Editing a minibinder against a DUF5675 family protein

The target, a DUF5675 family protein from Gammaproteobacteria (possibly a single domain of it): MGSNLKLVTKSIRGIGTFGELFDGNERVCVTVERDWDNNKKEISCIPAGNYQVRRHTSPSKGDCFSLSNPNGGVTVSGPSLRDNCLIHVANYPHEVIGCIGVGSVFMDSKWGVSNSRKTLDMLKEKYPKGFELEIVRL

The starting binder, 82 residues long: QNSFEDYFDDFMKDFEKALGSSDEEFYDAFEKPFEKFQKDFGMDPDVFKELKKEAKEHPNGKEVFRRYFEDFRDLFLWMRRQ

Here is the predicted structure of the unmutated complex.
Amino acid sequence: MGSNLKLVTKSIRGIGTFGELFDGNERVCVTVERDWDNNKKEISCIPAGNYQVRRHTSPSKGDCFSLSNPNGGVTVSGPSLRDNCLIHVANYPHEVIGCIGVGSVFMDSKWGVSNSRKTLDMLKEKYPKGFELEIVRL
Amino acid sequence: QNSFEDYFDDFMKDFEKALGSSDEEFYDAFEKPFEKFQKDFGMDPDVFKELKKEAKEHPNGKEVFRRYFEDFRDLFLWMRRQ
């Protein structure tokens, strides 16, 4: 059992989903996802709920994290309602297709997050085996 | 001054001006102001069409747009406080 983190997000249709990742009272980073689109594979952000987040190696994304909540239909690999849902390097909503991008801060003038590579590296160092995650959609 | 609040207030005046119409007149009158809003904030160009579709299924369809604008305002301000 690792740390229990909480991702609290807000969304707006046509732009994306933006959040703060907390470890207790500490904001560890900010996030970017696609907006909700009826849980459609490789389009929508994933549902709110409780996830196991584990270290993962993706052919296209390299060393990252994967999310799973099999009871909610989200698995590392299919068949399921959702699979290949990752936390990876991305700064903008269009760079995540059903995944979660991470960054140090929200951008001032664009709908995105900054310093995504550095932020993912920090998460890998801080949580080398992964973590448990509650996702809350406000 | 062109602060976000001033911009948003002006945009909401266009919205409220359109509210006095029938639903079809509202959609026709509001499309252009909404498309400008979409451009100004870098939004998906199909948002108006999607909201209109949702509004036609809602008992008070114009409220679908009002809630969207309120949610947008809340998100925009929340992100800037970070």

The site combined target strands bearing K10, I12, I15, F18 and E20 with loops bearing R13, G14 and the stretch from V105 to W111. The binder's fourth helix laid Y68, F72, L75, F76, W78 and M79 across it, while binder F41, D44 and E54 made polar contacts with target W111, G14 and R13, respectively.

All structures and outcomes here came from computation, not experiment. Each variant was built on, and compared with, the best design so far, called the incumbent. Edits always name binder residues.

D10E + D40E + D46K + W78I scored above the starting design and became the incumbent. Only position 78 had a lasting hold on the target. Its tryptophan had spread over target K10, F18, G19, E20 and F106, whereas isoleucine kept just E20 and F106. Elsewhere, binder F4 settled against target S109, K110 and W111. The smaller side chain may have let the binder reseat itself, though no edit was tested alone.

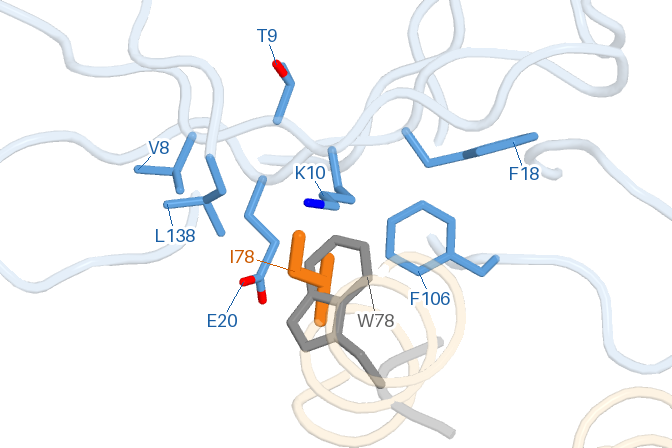
W78I near target K10, F18, E20 and F106, with the old side chain gray, the new one orange and target residues blue. Here and below, any dashes link polar atoms that lie close in one sampled model; the text follows the consensus of the predictions, so the two can differ.

N2K + F4L scored far below the incumbent. Binder N2 had rested against target D108, and F4 against S109, K110 and W111, but neither replacement held on. Binder D74 also lost its salt bridge to target K10. Placing a lysine near an aspartate had not produced an ion pair.

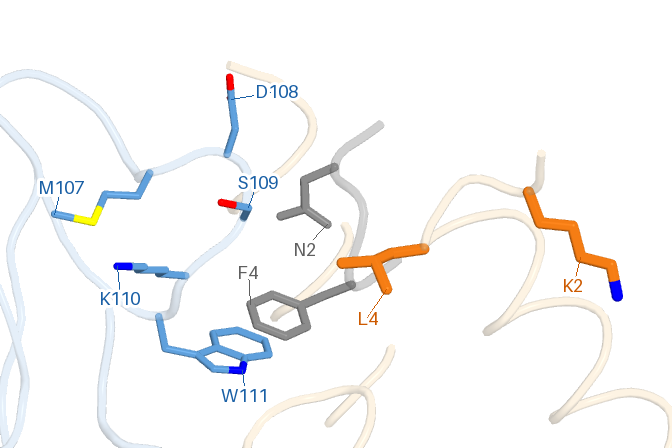
F4L and N2K beside target D108 through W111.

N2R + F4S + Y68F + I78V was predicted to diminish binding sharply. The binder's N-terminus again let go of the target loop. Without its hydroxyl, residue 68 kept target I12 but lost R13, including a backbone hydrogen bond, and the shorter valine only grazed target E20 and F106. Any of these losses could have contributed.

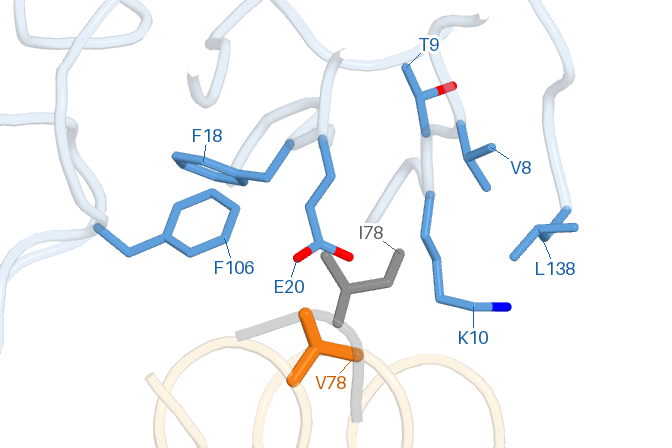
I78V near target F18, E20 and F106.

With F4L + V47A, the modelled interaction got weaker. Alanine sat against target R13, which valine had only brushed, but leucine failed to take over the phenylalanine's contacts. Binder F41 also lost its packing against target W111, suggesting a looser grip around that ring.

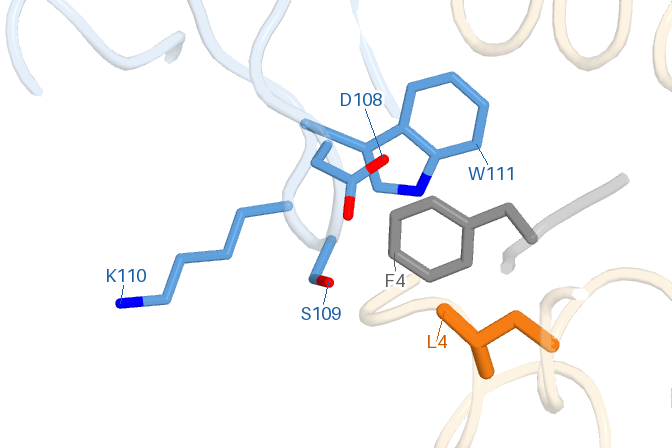
F4L beside target S109, K110 and W111.

S3T + F4L fell far below the incumbent. Serine's faint contact with target D108 and S109 vanished, leucine stayed off the loop, and binder F41 again slipped from the W111 side chain. As in the other F4L variants so far, binder F72 gained contact with target W111, apparently too little to compensate.

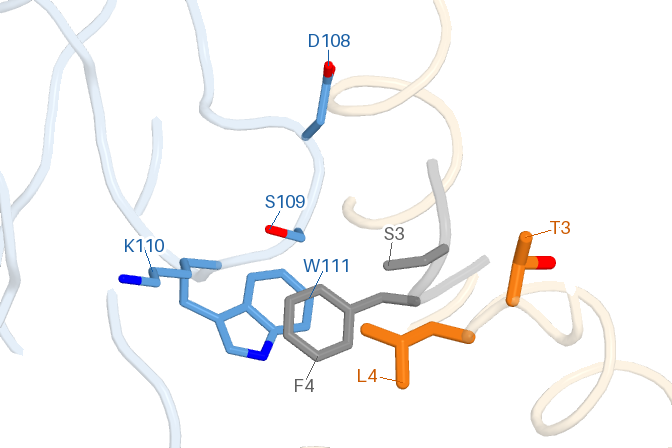
F4L and S3T beside target D108 through W111.

E54N + Y68E + D71E + D74M scored far lower, and the complex could not be modelled reliably. In the incumbent, binder E54 and Y68 held target R13, while D71 and D74 formed salt bridges with target K10. Removing two of those acids and replacing an aromatic ring with a charge plausibly undid several anchors at once.

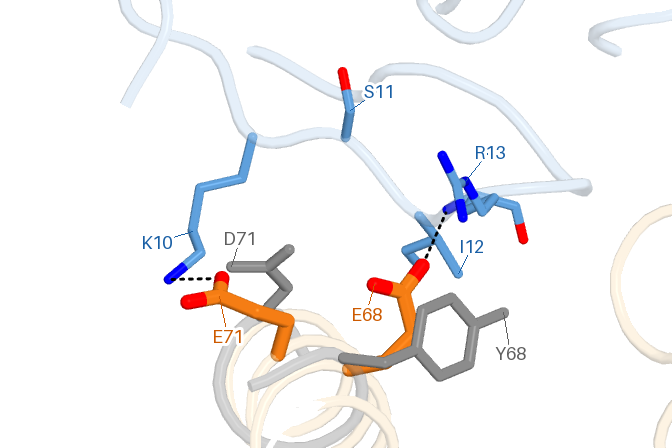
Y68E and D71E near target K10, I12 and R13.

F4L + F41L + L75Q + M79I made the modelled interaction much weaker. This time L4 did reach target S109, K110 and W111, but L41 lost the backbone hydrogen bond to W111. Binder L75 had covered target K10, I12, F18 and W111, whereas polar glutamine kept only K10, and I79 left F106 and W111 for K10 and I12. The hydrophobic center was probably less well covered.

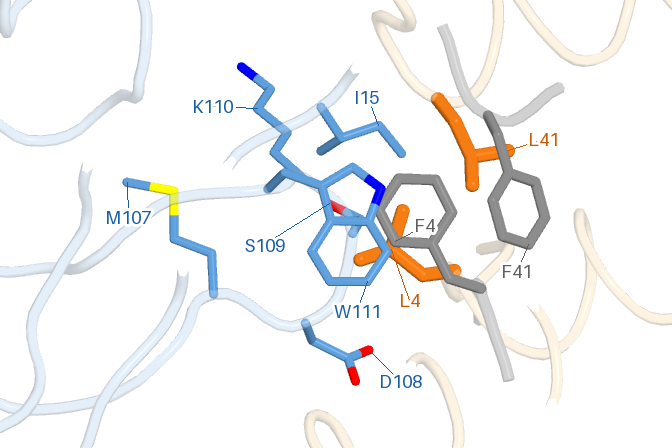
F4L and F41L near target I15 and D108 through W111.

F4L + F41M was predicted to boost binding and became the incumbent. Leucine retained the phenylalanine's loop contacts, and methionine both lay against target W111 and kept the backbone hydrogen bond to it. Binder S3 gained a main-chain hydrogen bond with target D108, and F72 reached W111. Flexible methionine may have helped leucine fit, which would explain why F4L fared differently with this partner.

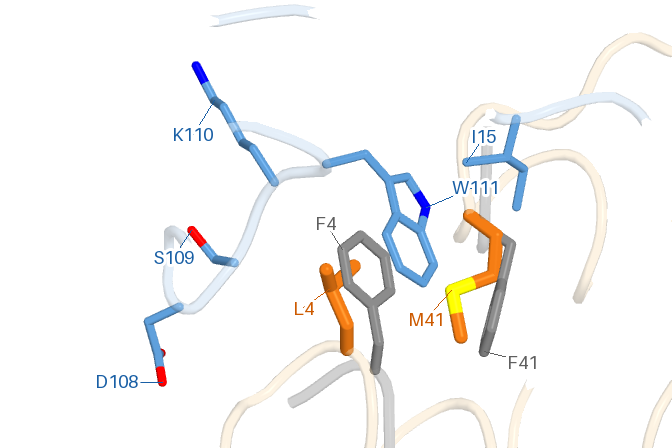
F4L and F41M near target I15, S109, K110 and W111.

N2H + L4N + D74H + Q82Y scored below the new incumbent. Histidine 2 extended its reach along the target loop and hydrogen-bonded to the K110 backbone, but polar N4 hardly met W111. H74 lost the salt bridge to target K10, and Y82 exchanged V105 and F106, with a backbone hydrogen bond, for E20 and R27. The new contacts seemed not to repay the losses.

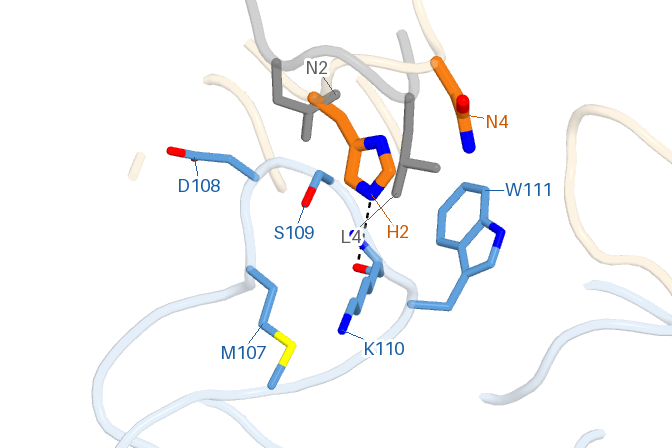
N2H and L4N beside target D108 through W111.

Predicted binding dropped steeply with F72V + L75P. Binder F72 had covered target I12, I15 and W111, but valine only skimmed I12 and W111. Proline gave up leucine's contacts with target K10 and F18. Both edits removed hydrophobic bulk, and proline, lacking a backbone NH, may also have distorted the helix.

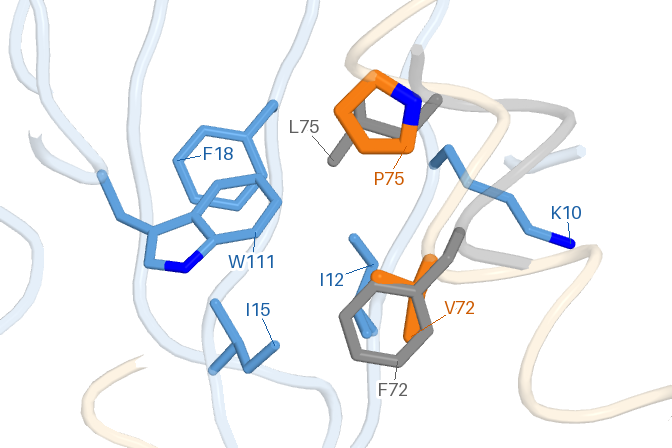
L75P and F72V near target K10, I12, I15, F18 and W111.

S3T + V47A strengthened the modelled interaction and was carried forward. Threonine kept serine's main-chain hydrogen bond with target D108, though not its contact with S109, and alanine touched target R13 as valine had. The contacts did not explain the gain. Both edits had earlier appeared in losing variants, when F4L accompanied them and position 41 was still phenylalanine.

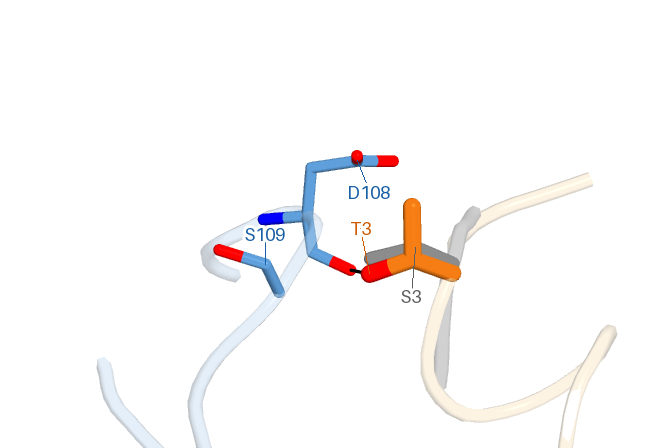
S3T beside target D108 and S109.

N2K + F37M scored below this incumbent. Position 37 made no lasting target contact before or after, while lysine gave up asparagine's contact with target D108. The main-chain bond to D108 moved from binder T3 to L4, and F72 lost target W111, hinting at a less favorable seating of the N-terminus.

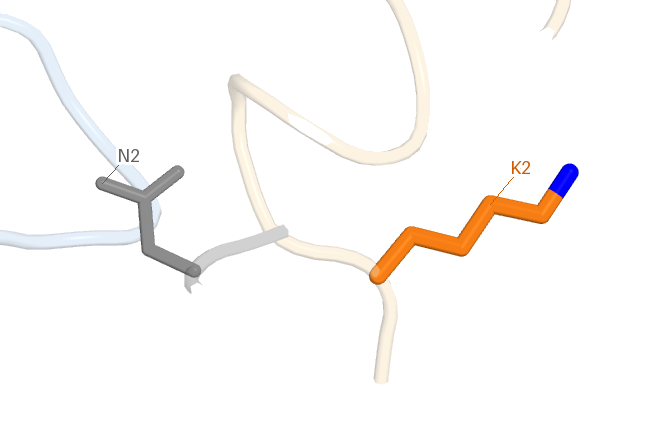
N2K, with the old binder laid onto the new pose and no target residue near enough to draw.

M43I + F72I left predicted binding about the same, so the incumbent stayed. I43 sat against target G14 and I15, which methionine had only grazed, while I72 kept I12 and I15 but lost W111. Binder D74 also lost its salt bridge to target K10. Gains and losses may have balanced, or each may have mattered little.

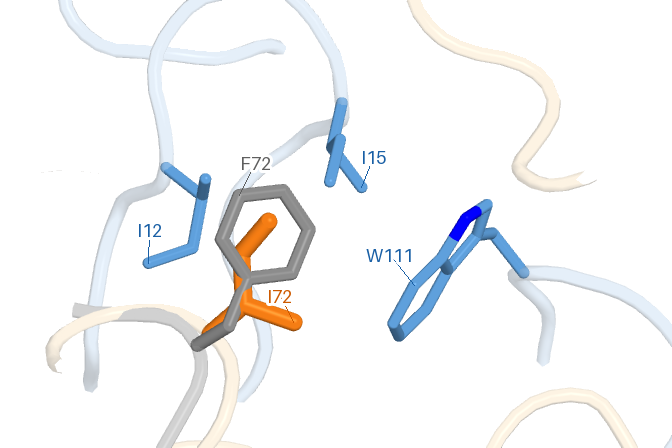
F72I near target I12, I15 and W111.

N2K + L4W + M43K + F72Y was predicted to diminish binding greatly. The larger aromatics touched the same target residues as their predecessors, but neither lysine engaged the target. Binder T3 lost its bond to target D108, M41 its packing against W111, and D74 its salt bridge. Crowding around W111 was one possible cause.

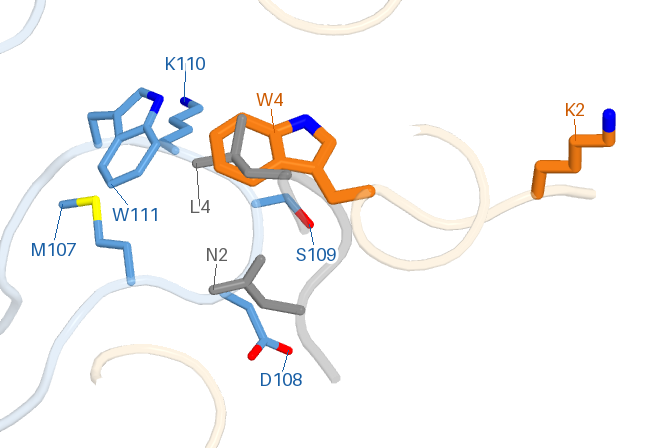
L4W and N2K beside target D108 through W111.

M43I + G61P scored about level with the incumbent and was not kept. Isoleucine again met target G14 and I15, position 61 stayed out of the interface, and binder A47 lost target R13. Closer contact at position 43 had again brought no net benefit.

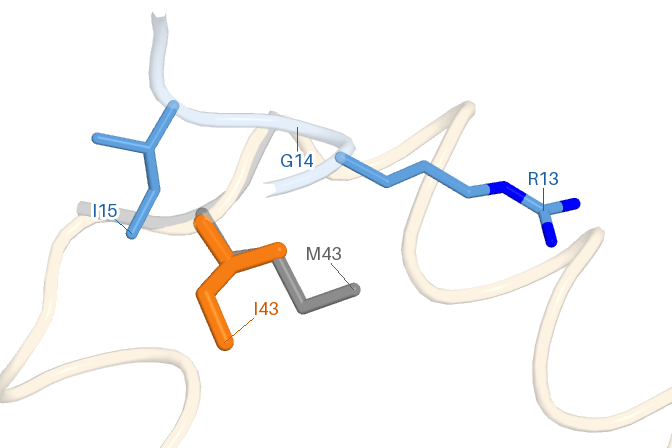
M43I near target R13, G14 and I15.

With L4I + D74P + I78Y + Q82R, the modelled interaction was essentially unchanged, and the incumbent remained. I4 preserved the loop contacts and took over the main-chain bond to target D108. Y78 left target F106 but hydrogen-bonded to the V8 and E20 backbones. That may have offset P74 losing the K10 salt bridge and R82 leaving F106 for the like-charged target R27.

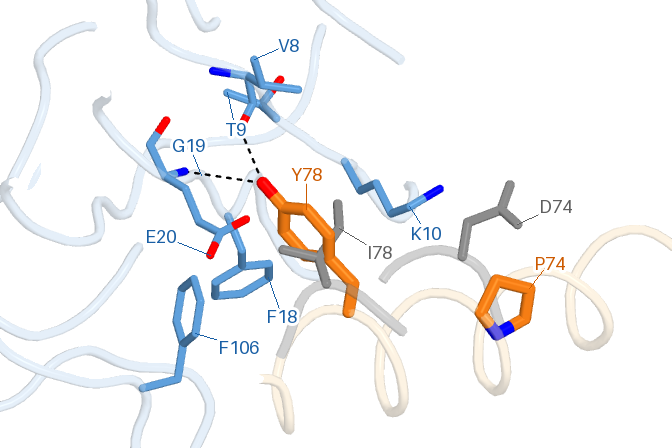
I78Y and D74P near target V8, K10, G19 and E20.

D44N + E54D + D71M + L75M scored below the incumbent. N44, D54 and M75 kept their predecessors' contacts, but M71 traded a salt bridge with target K10 for contact with I12. Binder T3 lost its bond to target D108, and M79 lost F18. The missing charge pair was a plausible, unproven cause.

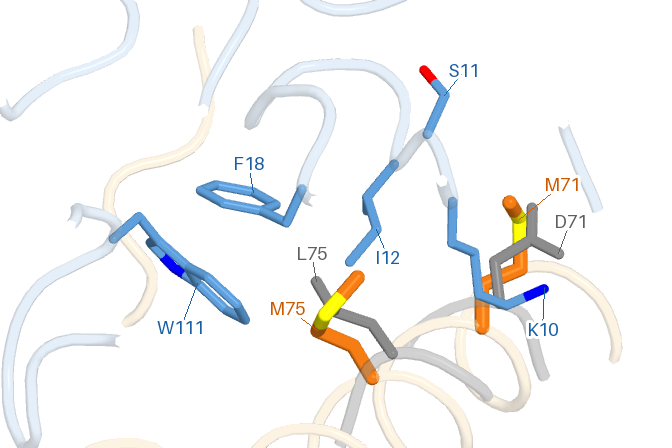
L75M and D71M near target K10, I12, F18 and W111.

The best design was therefore the incumbent formed by S3T + V47A. It carried S3T + F4L + D10E + D40E + F41M + D46K + V47A + W78I and scored far above the start, with a confidently predicted interface.

Its sequence: QNTLEDYFDEFMKDFEKALGSSDEEFYDAFEKPFEKFQKEMGMDPKAFKELKKEAKEHPNGKEVFRRYFEDFRDLFLIMRRQ

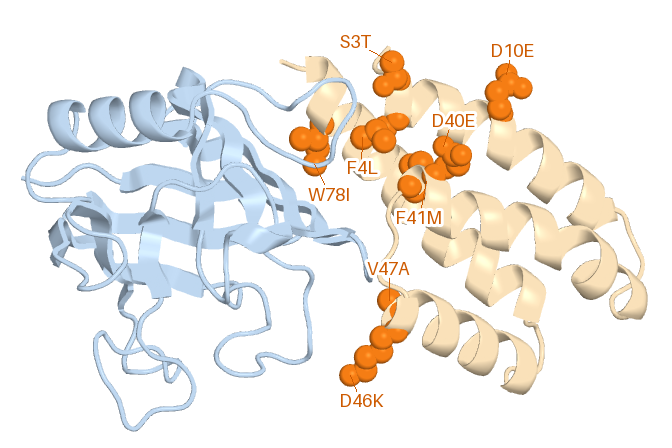
The final complex, with the target pale blue, the binder pale orange and side chains that differ from the start as orange spheres.

Although edits were always tested in groups, the predictions favored a consistent pattern. At the center, target I12, I15, F18, F106 and W111 suited hydrophobic cover from binder F72, L75, F76, I78 and M79. Isoleucine at 72 and tyrosine at 78 appeared tolerable. The target loop from D108 to W111 favored a hydrophobic residue at binder position 4, with leucine doing well alongside M41, and a main-chain hydrogen bond to D108.

Around the rim, the predictions favored acids at binder 54 and 71 facing target R13 and K10, the Y68 hydroxyl reaching the R13 backbone, and D44 bonded to target G14. The D74 salt bridge looked more expendable. The features to avoid, seen only in lower-scoring variants, were lysine or arginine at 2, a small polar residue or tryptophan at 4, loss of the tyrosine at 68, valine or tyrosine at 72, and replacement of L75, especially by glutamine or proline.